Mutating a nanobody against small ubiquitin-related modifier

The surface that this nanobody covered on its target, small ubiquitin-related modifier (SUMO), ran along the edge of a beta strand and across the neighbouring helix. Hydrophobic side chains lay between the two, bordered by several lysines, an arginine and a glutamate.

Target sequence: MADEKPKEGVKTENNDHINLKVAGQEGSVVQFKIKSHTPLSKLLKAYCERQGMSMKQIRFQFDGQPINETDTPAQLEMEAEDTIGVFQQQTGGVY

Starting nanobody: ELQLVESGGGLVQAGGSLTVSCAASGFPISFYAMGWSRQAPGKERELVAGIISADLEEYADTVKGRFTISRDNAKNTLYLQMNSLKPEDTAMYYCARLPPGSGRGPDKFEYWGQGTQVTVSG

Predicted structure:
């Protein structure tokens, strides 16, 4: 049984984290460093907590598309310094 | 019983680097979101960096790419590496436990230390 040294492990280490921005309509920006397989919903919840916002009252978009609850940076093929946009969501009902 | 002890502050020239540390006792830091806030004279505290989980860190835009938060769970210690320091970074730096669902910035964080002063001279 040989005692194996780890190979150069670039495939699973720092490449798993990327820097993303969340930009509000009022010009605010928060920087996040997130693992590429972590659901973006975790990042968006943290953003809402810091901004005092309700997830129900806003929409998050990347590349013109809504971000779904289970989307990850890897699934959306996000790259470093990509920006998530924050937009006010009209109430769904017209009551 | 819960204690956070900040250390490592000092006087540094602009462009320099400094690491501040926060030794925690009474709870394991790995179970909680942890962060660094700072307060300059005449200003409110602001969150500078946070570890929300092992997978997620957040940073104020004003420290973009210059500061790195990290922790050593075996030593129960939180770190903030500060590079390319500017006079605007002069402040008292506080370690805090970040309660979930607070929604309202640094005034609602849990502080148990005295802070450590970082002074950046131009």
């Amino acid at each position: 049984m040989a005692d194996e040294k780890p190979k150069e492990g670039v495939k699973t280490e720092n490449n798993d984290h990327i820097n993303l921005k969340v930009a509000g309509q009022e010009g605010s920006v928060v920087q996040f460093k997130i693992k590429s397989h972590t659901p973006l919903s975790k990042l968006l919840k943290a953003y809402c907590e810091r901004q005092g916002m309700s997830m129900k009252q806003i929409r998050f978009q990347f590349d013109g598309q809504p971000i779904n609850e289970t989307d990850t940076p890897a699934q959306l093929e996000m790259e470093a310094e990509d920006t998530i946009g924050v937009f006010q969501q009209q109430t769904g009902g017209v009551y | 019983e819960l204690q956070l002890v900040e250390s490592g502050g000092g006087l540094v020239q602009a462009g320099g680097s400094l690491t501040v540390s926060c030794a925690a006792s009474g709870f394991p830091i790995s179970f909680y979101a942890m962060g660094w806030s700072r307060q300059a004279p005449g200003k409110e505290r602001e969150l500078v960096a946070g570890i929300i989980s092992a997978d997620l860190e957040e940073y104020a835009d004003t420290v973009k790419g210059r500061f790195t938060i990290s922790r050593d769970n075996a030593k129960n210690t939180l770190y903030l590496q500060m590079n390319s320091l500017k006079p605007e970074d002069t402040a008292m730096y506080y370690c805090a436990r970040l309660p979930p669902g607070s929604g309202r910035g640094p005034d609602k964080f849990e502080y148990w230390g005295q802070g450590t002063q970082v002074t950046v001279s131009g």

All structures and outcomes here came from computation, and no affinity was measured. Residues are numbered sequentially along each chain, without an antibody numbering scheme.

In the starting model, the binder's second complementarity-determining region (CDR2) paired with the strand: Asp55, Glu57 and Tyr59 made backbone hydrogen bonds to target Lys35, Lys33 and Gln31, respectively. Binder Leu56 lay between strand and helix, while CDR3 reached the end of the helix at target Glu49 and Gly52. Each mutant was made from, and compared with, the best design so far, called the template.

Mutant 1. With E57K, the predicted interface score was far worse than the template's. Binder Glu57 had rested against target Lys33 while pairing with its backbone, and the mutant could not be placed reliably on the target. Setting one lysine beside another probably introduced repulsion in the middle of the paired strands.

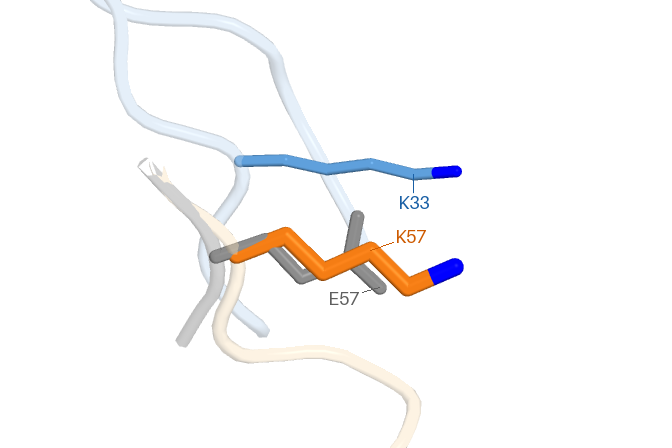
E57K overlaid on the template's pose beside target Lys33, with the old side chain gray, the new one orange and target residues blue. Each close-up shows one of several predicted models, with close polar atoms joined by dashes; the text counts only contacts that most of the models share.

Mutant 2. Predicted affinity for the I52T and G103A double mutant fell sharply. Binder Ile52 had only grazed target Arg50, whereas Gly103 had made backbone hydrogen bonds to target Glu49 and Gly52. No dependable binding arrangement emerged. Glycine allows backbone shapes that alanine resists, but either mutation could have been responsible.

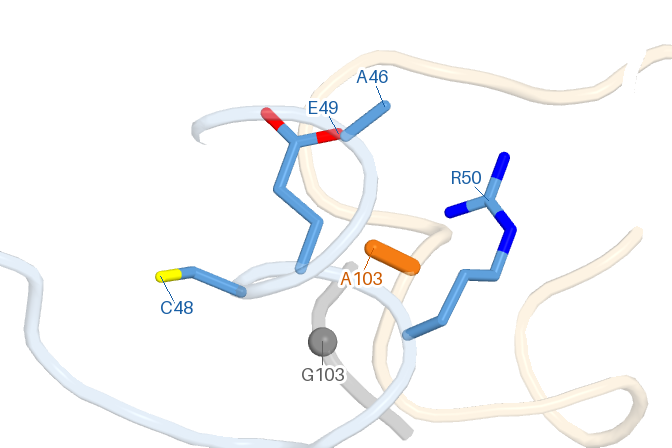
G103A overlaid on the template's pose, with target Ala46, Cys48, Glu49 and Arg50.

Mutant 3. One would expect the E57W mutant to bind about as tightly as the template, which was retained. Trp57 kept the backbone bond to target Lys33 and lay against target His17, Lys33 and Lys35, while binder Asp55 lost its salt bridge to Lys35. The added packing may have offset that loss. Tolerance of tryptophan suggested that lysine's problem here had been charge rather than size.

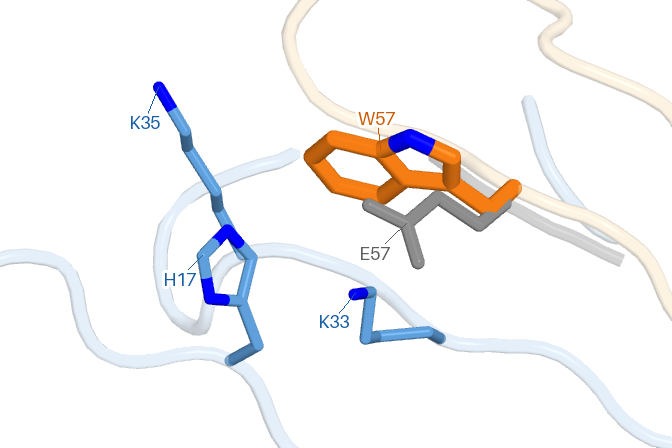
E57W with target His17, Lys33 and Lys35.

Mutant 4. For G103K, the computed interface scored worse than the template's. Lys103 leaned on target Gly52 but lacked the glycine's backbone hydrogen bonds to that residue and to Glu49. A side chain here probably kept the loop from fitting closely around the end of the helix.

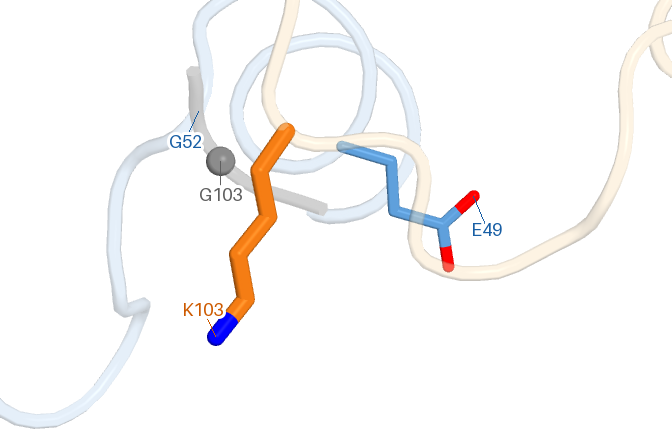
G103K with target Glu49 and Gly52.

Mutant 5. Predicted affinity dropped steeply with G101K. The backbone of binder Gly101 had hydrogen-bonded to target Glu49, and the mutant's position on the target was uncertain. Although lysine might seem a natural partner for glutamate, glycine's compactness or flexibility apparently mattered more.

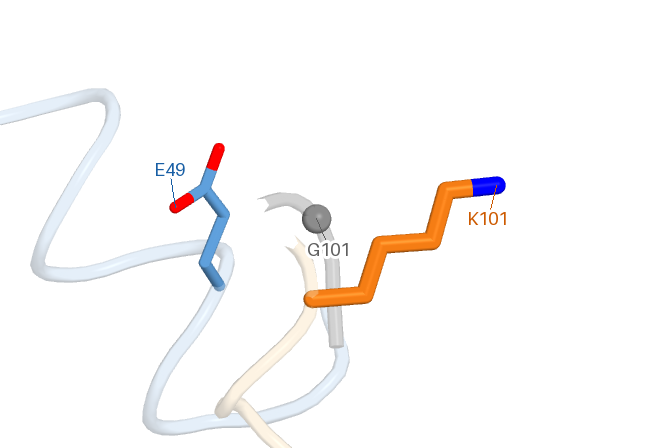
G101K with target Glu49.

Mutant 6. Together, I52L and E58M would be expected to weaken binding greatly. Binder Glu58 had lain against target Phe32 and formed a salt bridge with Arg50, which binder Ile52 only brushed. The mutant gave no trustworthy model of the complex. Neutral methionine cannot form that bridge, a plausible cause, though its effect could not be separated from the leucine's.

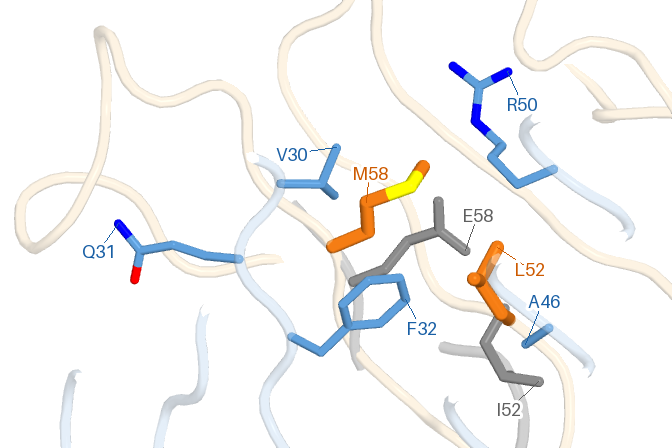
E58M and I52L with target Val30, Gln31, Phe32, Ala46 and Arg50.

Mutant 7. The modelled interface for S53W scored far below the template's. Binder Ser53 had made only glancing contact with target Lys42, and with tryptophan the nanobody found no convincing placement. There may have been too little room for a large ring beside the helix.

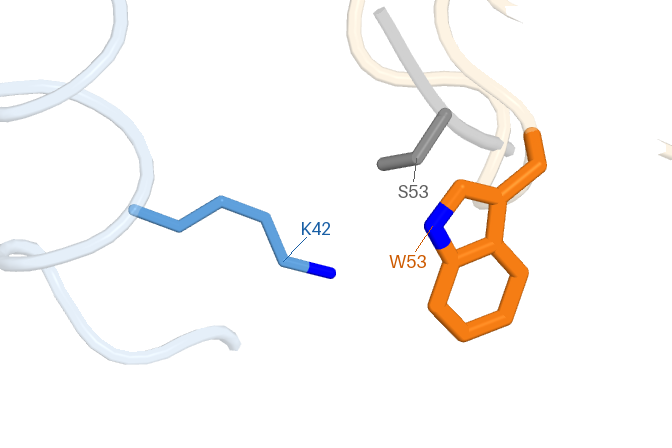
S53W overlaid on the template's pose, with target Lys42.

Mutant 8. Predicted affinity went down with E58Y. Tyr58 kept contact with target Phe32 and added Val30, but gave up the glutamate's packing and salt bridge with target Arg50. The bridge from binder Asp55 to target Lys35 also disappeared. Aromatic packing seemed a poor substitute for the lost charge pairing.

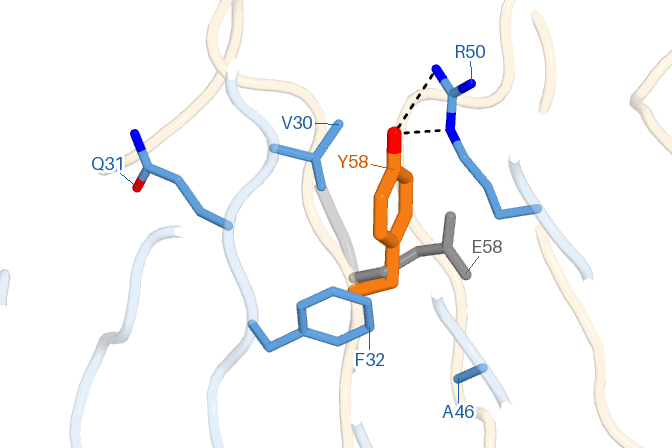
E58Y with target Val30, Gln31, Phe32, Ala46 and Arg50.

Mutant 9. One would expect P100E to tighten binding, and this mutant became the template. Pro100, in CDR3, had made no consistent target contact, and Glu100 only skimmed target Glu49. Elsewhere, binder Ser53 gained a hydrogen bond to target Lys42. The glutamate's own contact did not explain the gain; removing proline may have relaxed the loop, or negative charge may have suited this lysine-rich surface.

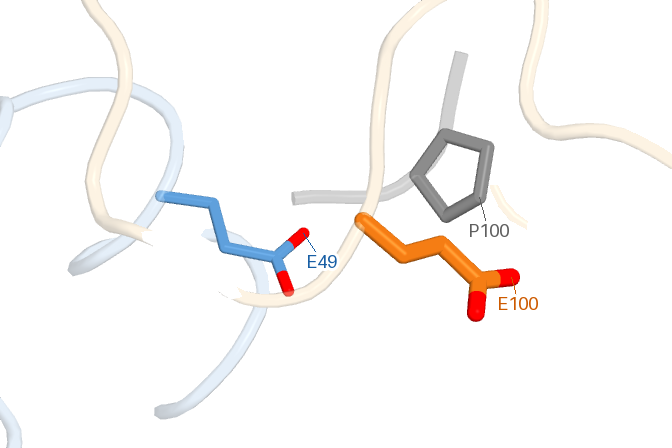
P100E with target Glu49.

Mutant 10. With D55S and L56W, the predicted interface score was much poorer than the new template's. Binder Asp55 had engaged target Lys35 through a backbone bond and a salt bridge, and had hydrogen-bonded to Thr38. Binder Leu56 had nestled among target Phe32, Ile34, Lys42 and Leu43. No reliable complex was obtained. Serine removed a charge and tryptophan may have overfilled the groove, but neither was tested alone.

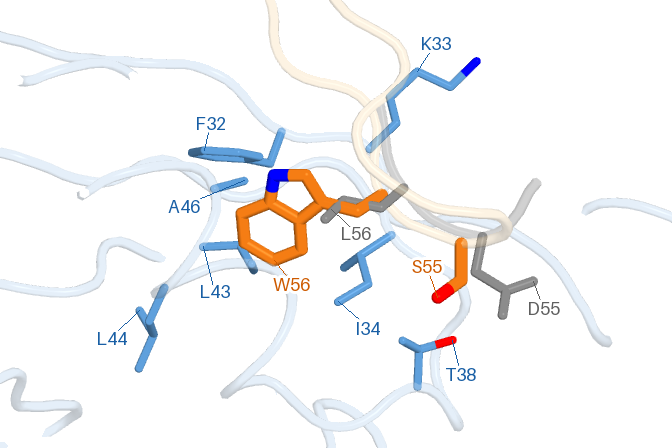
L56W and D55S overlaid on the template's pose, with target Phe32, Lys33, Ile34, Thr38, Leu43, Leu44 and Ala46.

Mutant 11. Predicted affinity declined with Y59N. Asn59 preserved the backbone bond to target Gln31 but lost the tyrosine's contact with target Lys33, and a backbone bond between binder Arg104 and target Glu49 also went. The ring had probably offered the lysine's long hydrocarbon stem a surface that asparagine was too small and polar to supply.

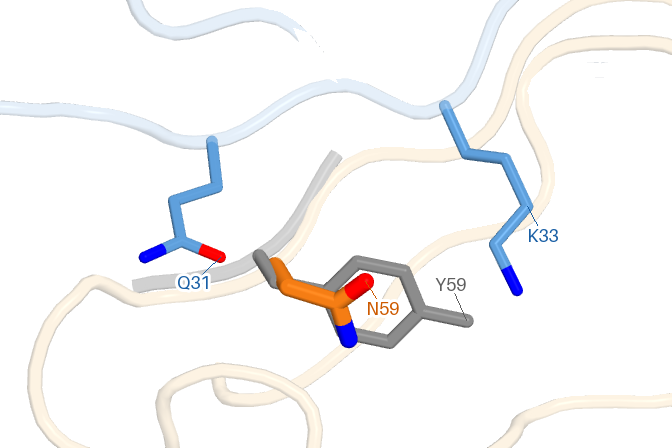
Y59N with target Gln31 and Lys33.

Mutant 12. The S53Y mutant would be expected to bind far more weakly than the template. Tyr53 pressed against target Lys42, where serine had made a hydrogen bond. Along CDR2, Ala54 lost its backbone bond to target His17, Asp55 its salt bridge to target Lys35, and Tyr59 its contact with target Lys33. A new bridge from binder Arg104 to target Glu49 did not compensate. As with tryptophan, bulk here probably displaced the loop.

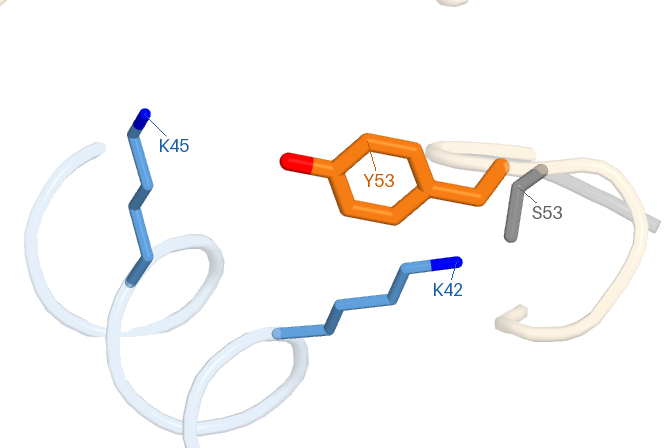
S53Y with target Lys42 and Lys45.

Mutant 13. For E58T, the computed interface score was worse than the template's. Thr58 still touched target Phe32 and hydrogen-bonded to the backbone of Gln31, but no longer engaged Arg50. Binder Ala54 and Tyr59 also lost their respective contacts with target His17 and Lys33. Every replacement tried at position 58 had removed the negative charge and fared worse, pointing to the salt bridge as the likely reason.

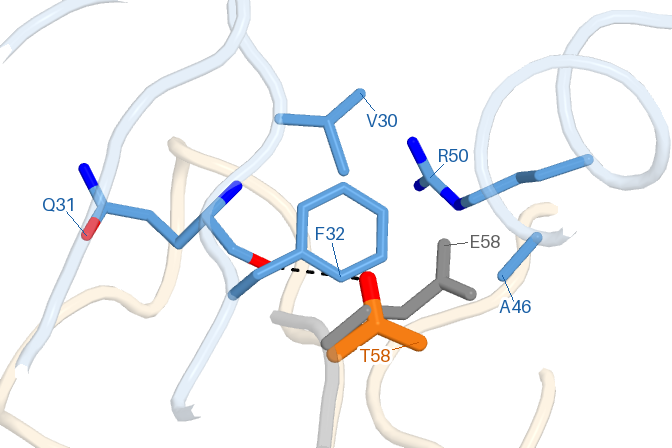
E58T with target Val30, Gln31, Phe32, Ala46 and Arg50.

Mutant 14. Predicted affinity rose with A54D, which joined P100E in the template. Asp54 made the same backbone hydrogen bond to target His17 as alanine had, while binder Arg104 lost its backbone bond to target Glu49. These contacts did not account for the improvement. Longer-range attraction between the acidic CDR2 and the target's lysines was one possibility.

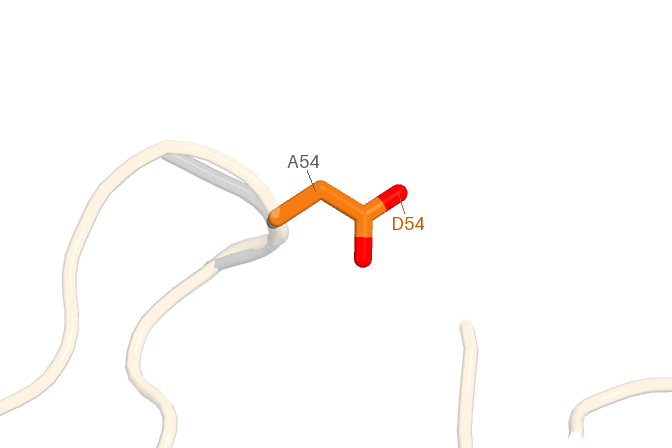
A54D, with no target residue near enough to be drawn.

Mutant 15. One would expect the S102G mutant to bind about as well as the template, and it was not carried forward. Binder Ser102 had lightly touched target Glu49, whereas glycine made no persistent contact, and binder Arg104 now settled against target Gly52. The serine side chain appeared to contribute little.

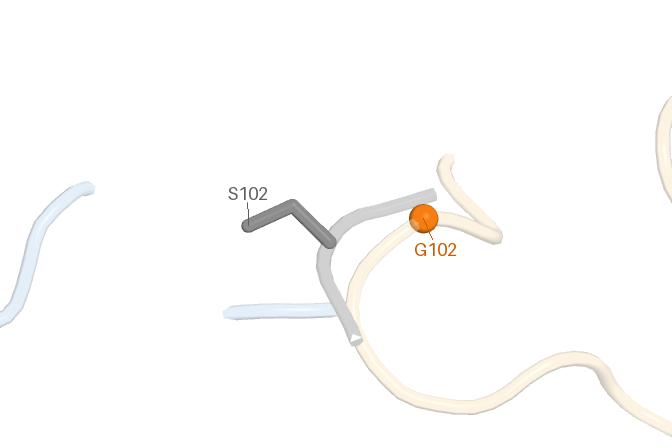
S102G, with the earlier binder overlaid on the new pose and no target residue near enough to be drawn.

Mutant 16. With P99A and S102P, the predicted interface scored better, and both mutations entered the template. Binder position 99 had no lasting target contact before or after, and Pro102 grazed target Glu49 much as serine had, so the contacts offered no explanation. Because proline restricts the backbone, relocating it may have favored a useful CDR3 shape, but neither mutation could be credited alone.

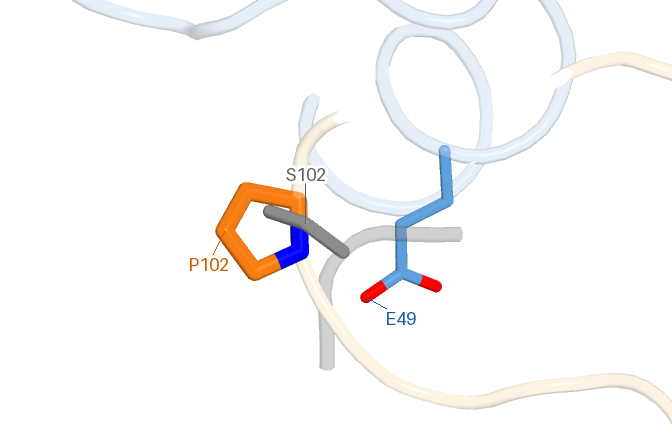
S102P with target Glu49.

Mutant 17. Predicted affinity decreased with I52Y, leaving the template unchanged. Binder Ile52 by now sat against target Ala46 on the helix, and Tyr52 did the same. The contacts left the loss unexplained, although a longer, more polar ring may have fitted this small hydrophobic patch less well.

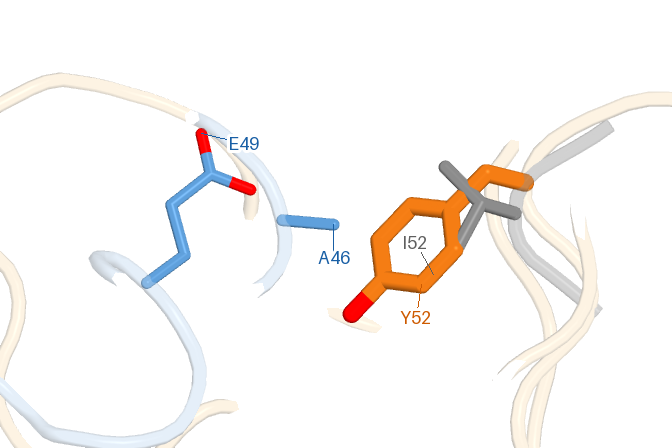
I52Y with target Ala46 and Glu49.

The best design overall was mutant 16, carrying A54D, P99A, P100E and S102P. Its interface was modelled with confidence, and it was predicted to be far better than the starting nanobody.

Final sequence: ELQLVESGGGLVQAGGSLTVSCAASGFPISFYAMGWSRQAPGKERELVAGIISDDLEEYADTVKGRFTISRDNAKNTLYLQMNSLKPEDTAMYYCARLAEGPGRGPDKFEYWGQGTQVTVSG

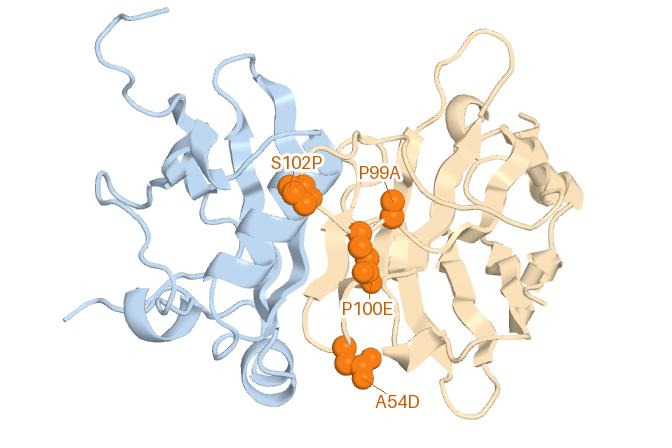
The whole final complex, with the target pale blue, the binder pale orange and side chains that differ from the start as orange spheres.

Against this target, the predictions favored an acidic CDR2 paired with the exposed strand through the backbones of binder positions 55, 57 and 59. In the final model, Asp55 hydrogen-bonded to target Thr38 and formed a salt bridge with Lys42, while aliphatic Leu56 lay against target Ile34, Lys42 and Leu43. The preferred binder side chains around them were glutamate at 58 for target Arg50, an aromatic ring at 59 for target Lys33, a small hydrogen-bonding serine at 53 for target Lys42, and isoleucine at 52 for target Ala46. Position 57 accepted glutamate or tryptophan. Framework Leu47 and Asp61 added contacts but were never varied.

In CDR3, the predictions favored keeping glycine at 101 and 103. The gains came from positions with little direct side-chain contact: acids at 54 and 100, and alanine at 99 combined with proline at 102. The models argued against lysine at binder positions 57, 101 and 103, large rings at 52 and 53, and giving up either the charge at 58 or the ring at 59.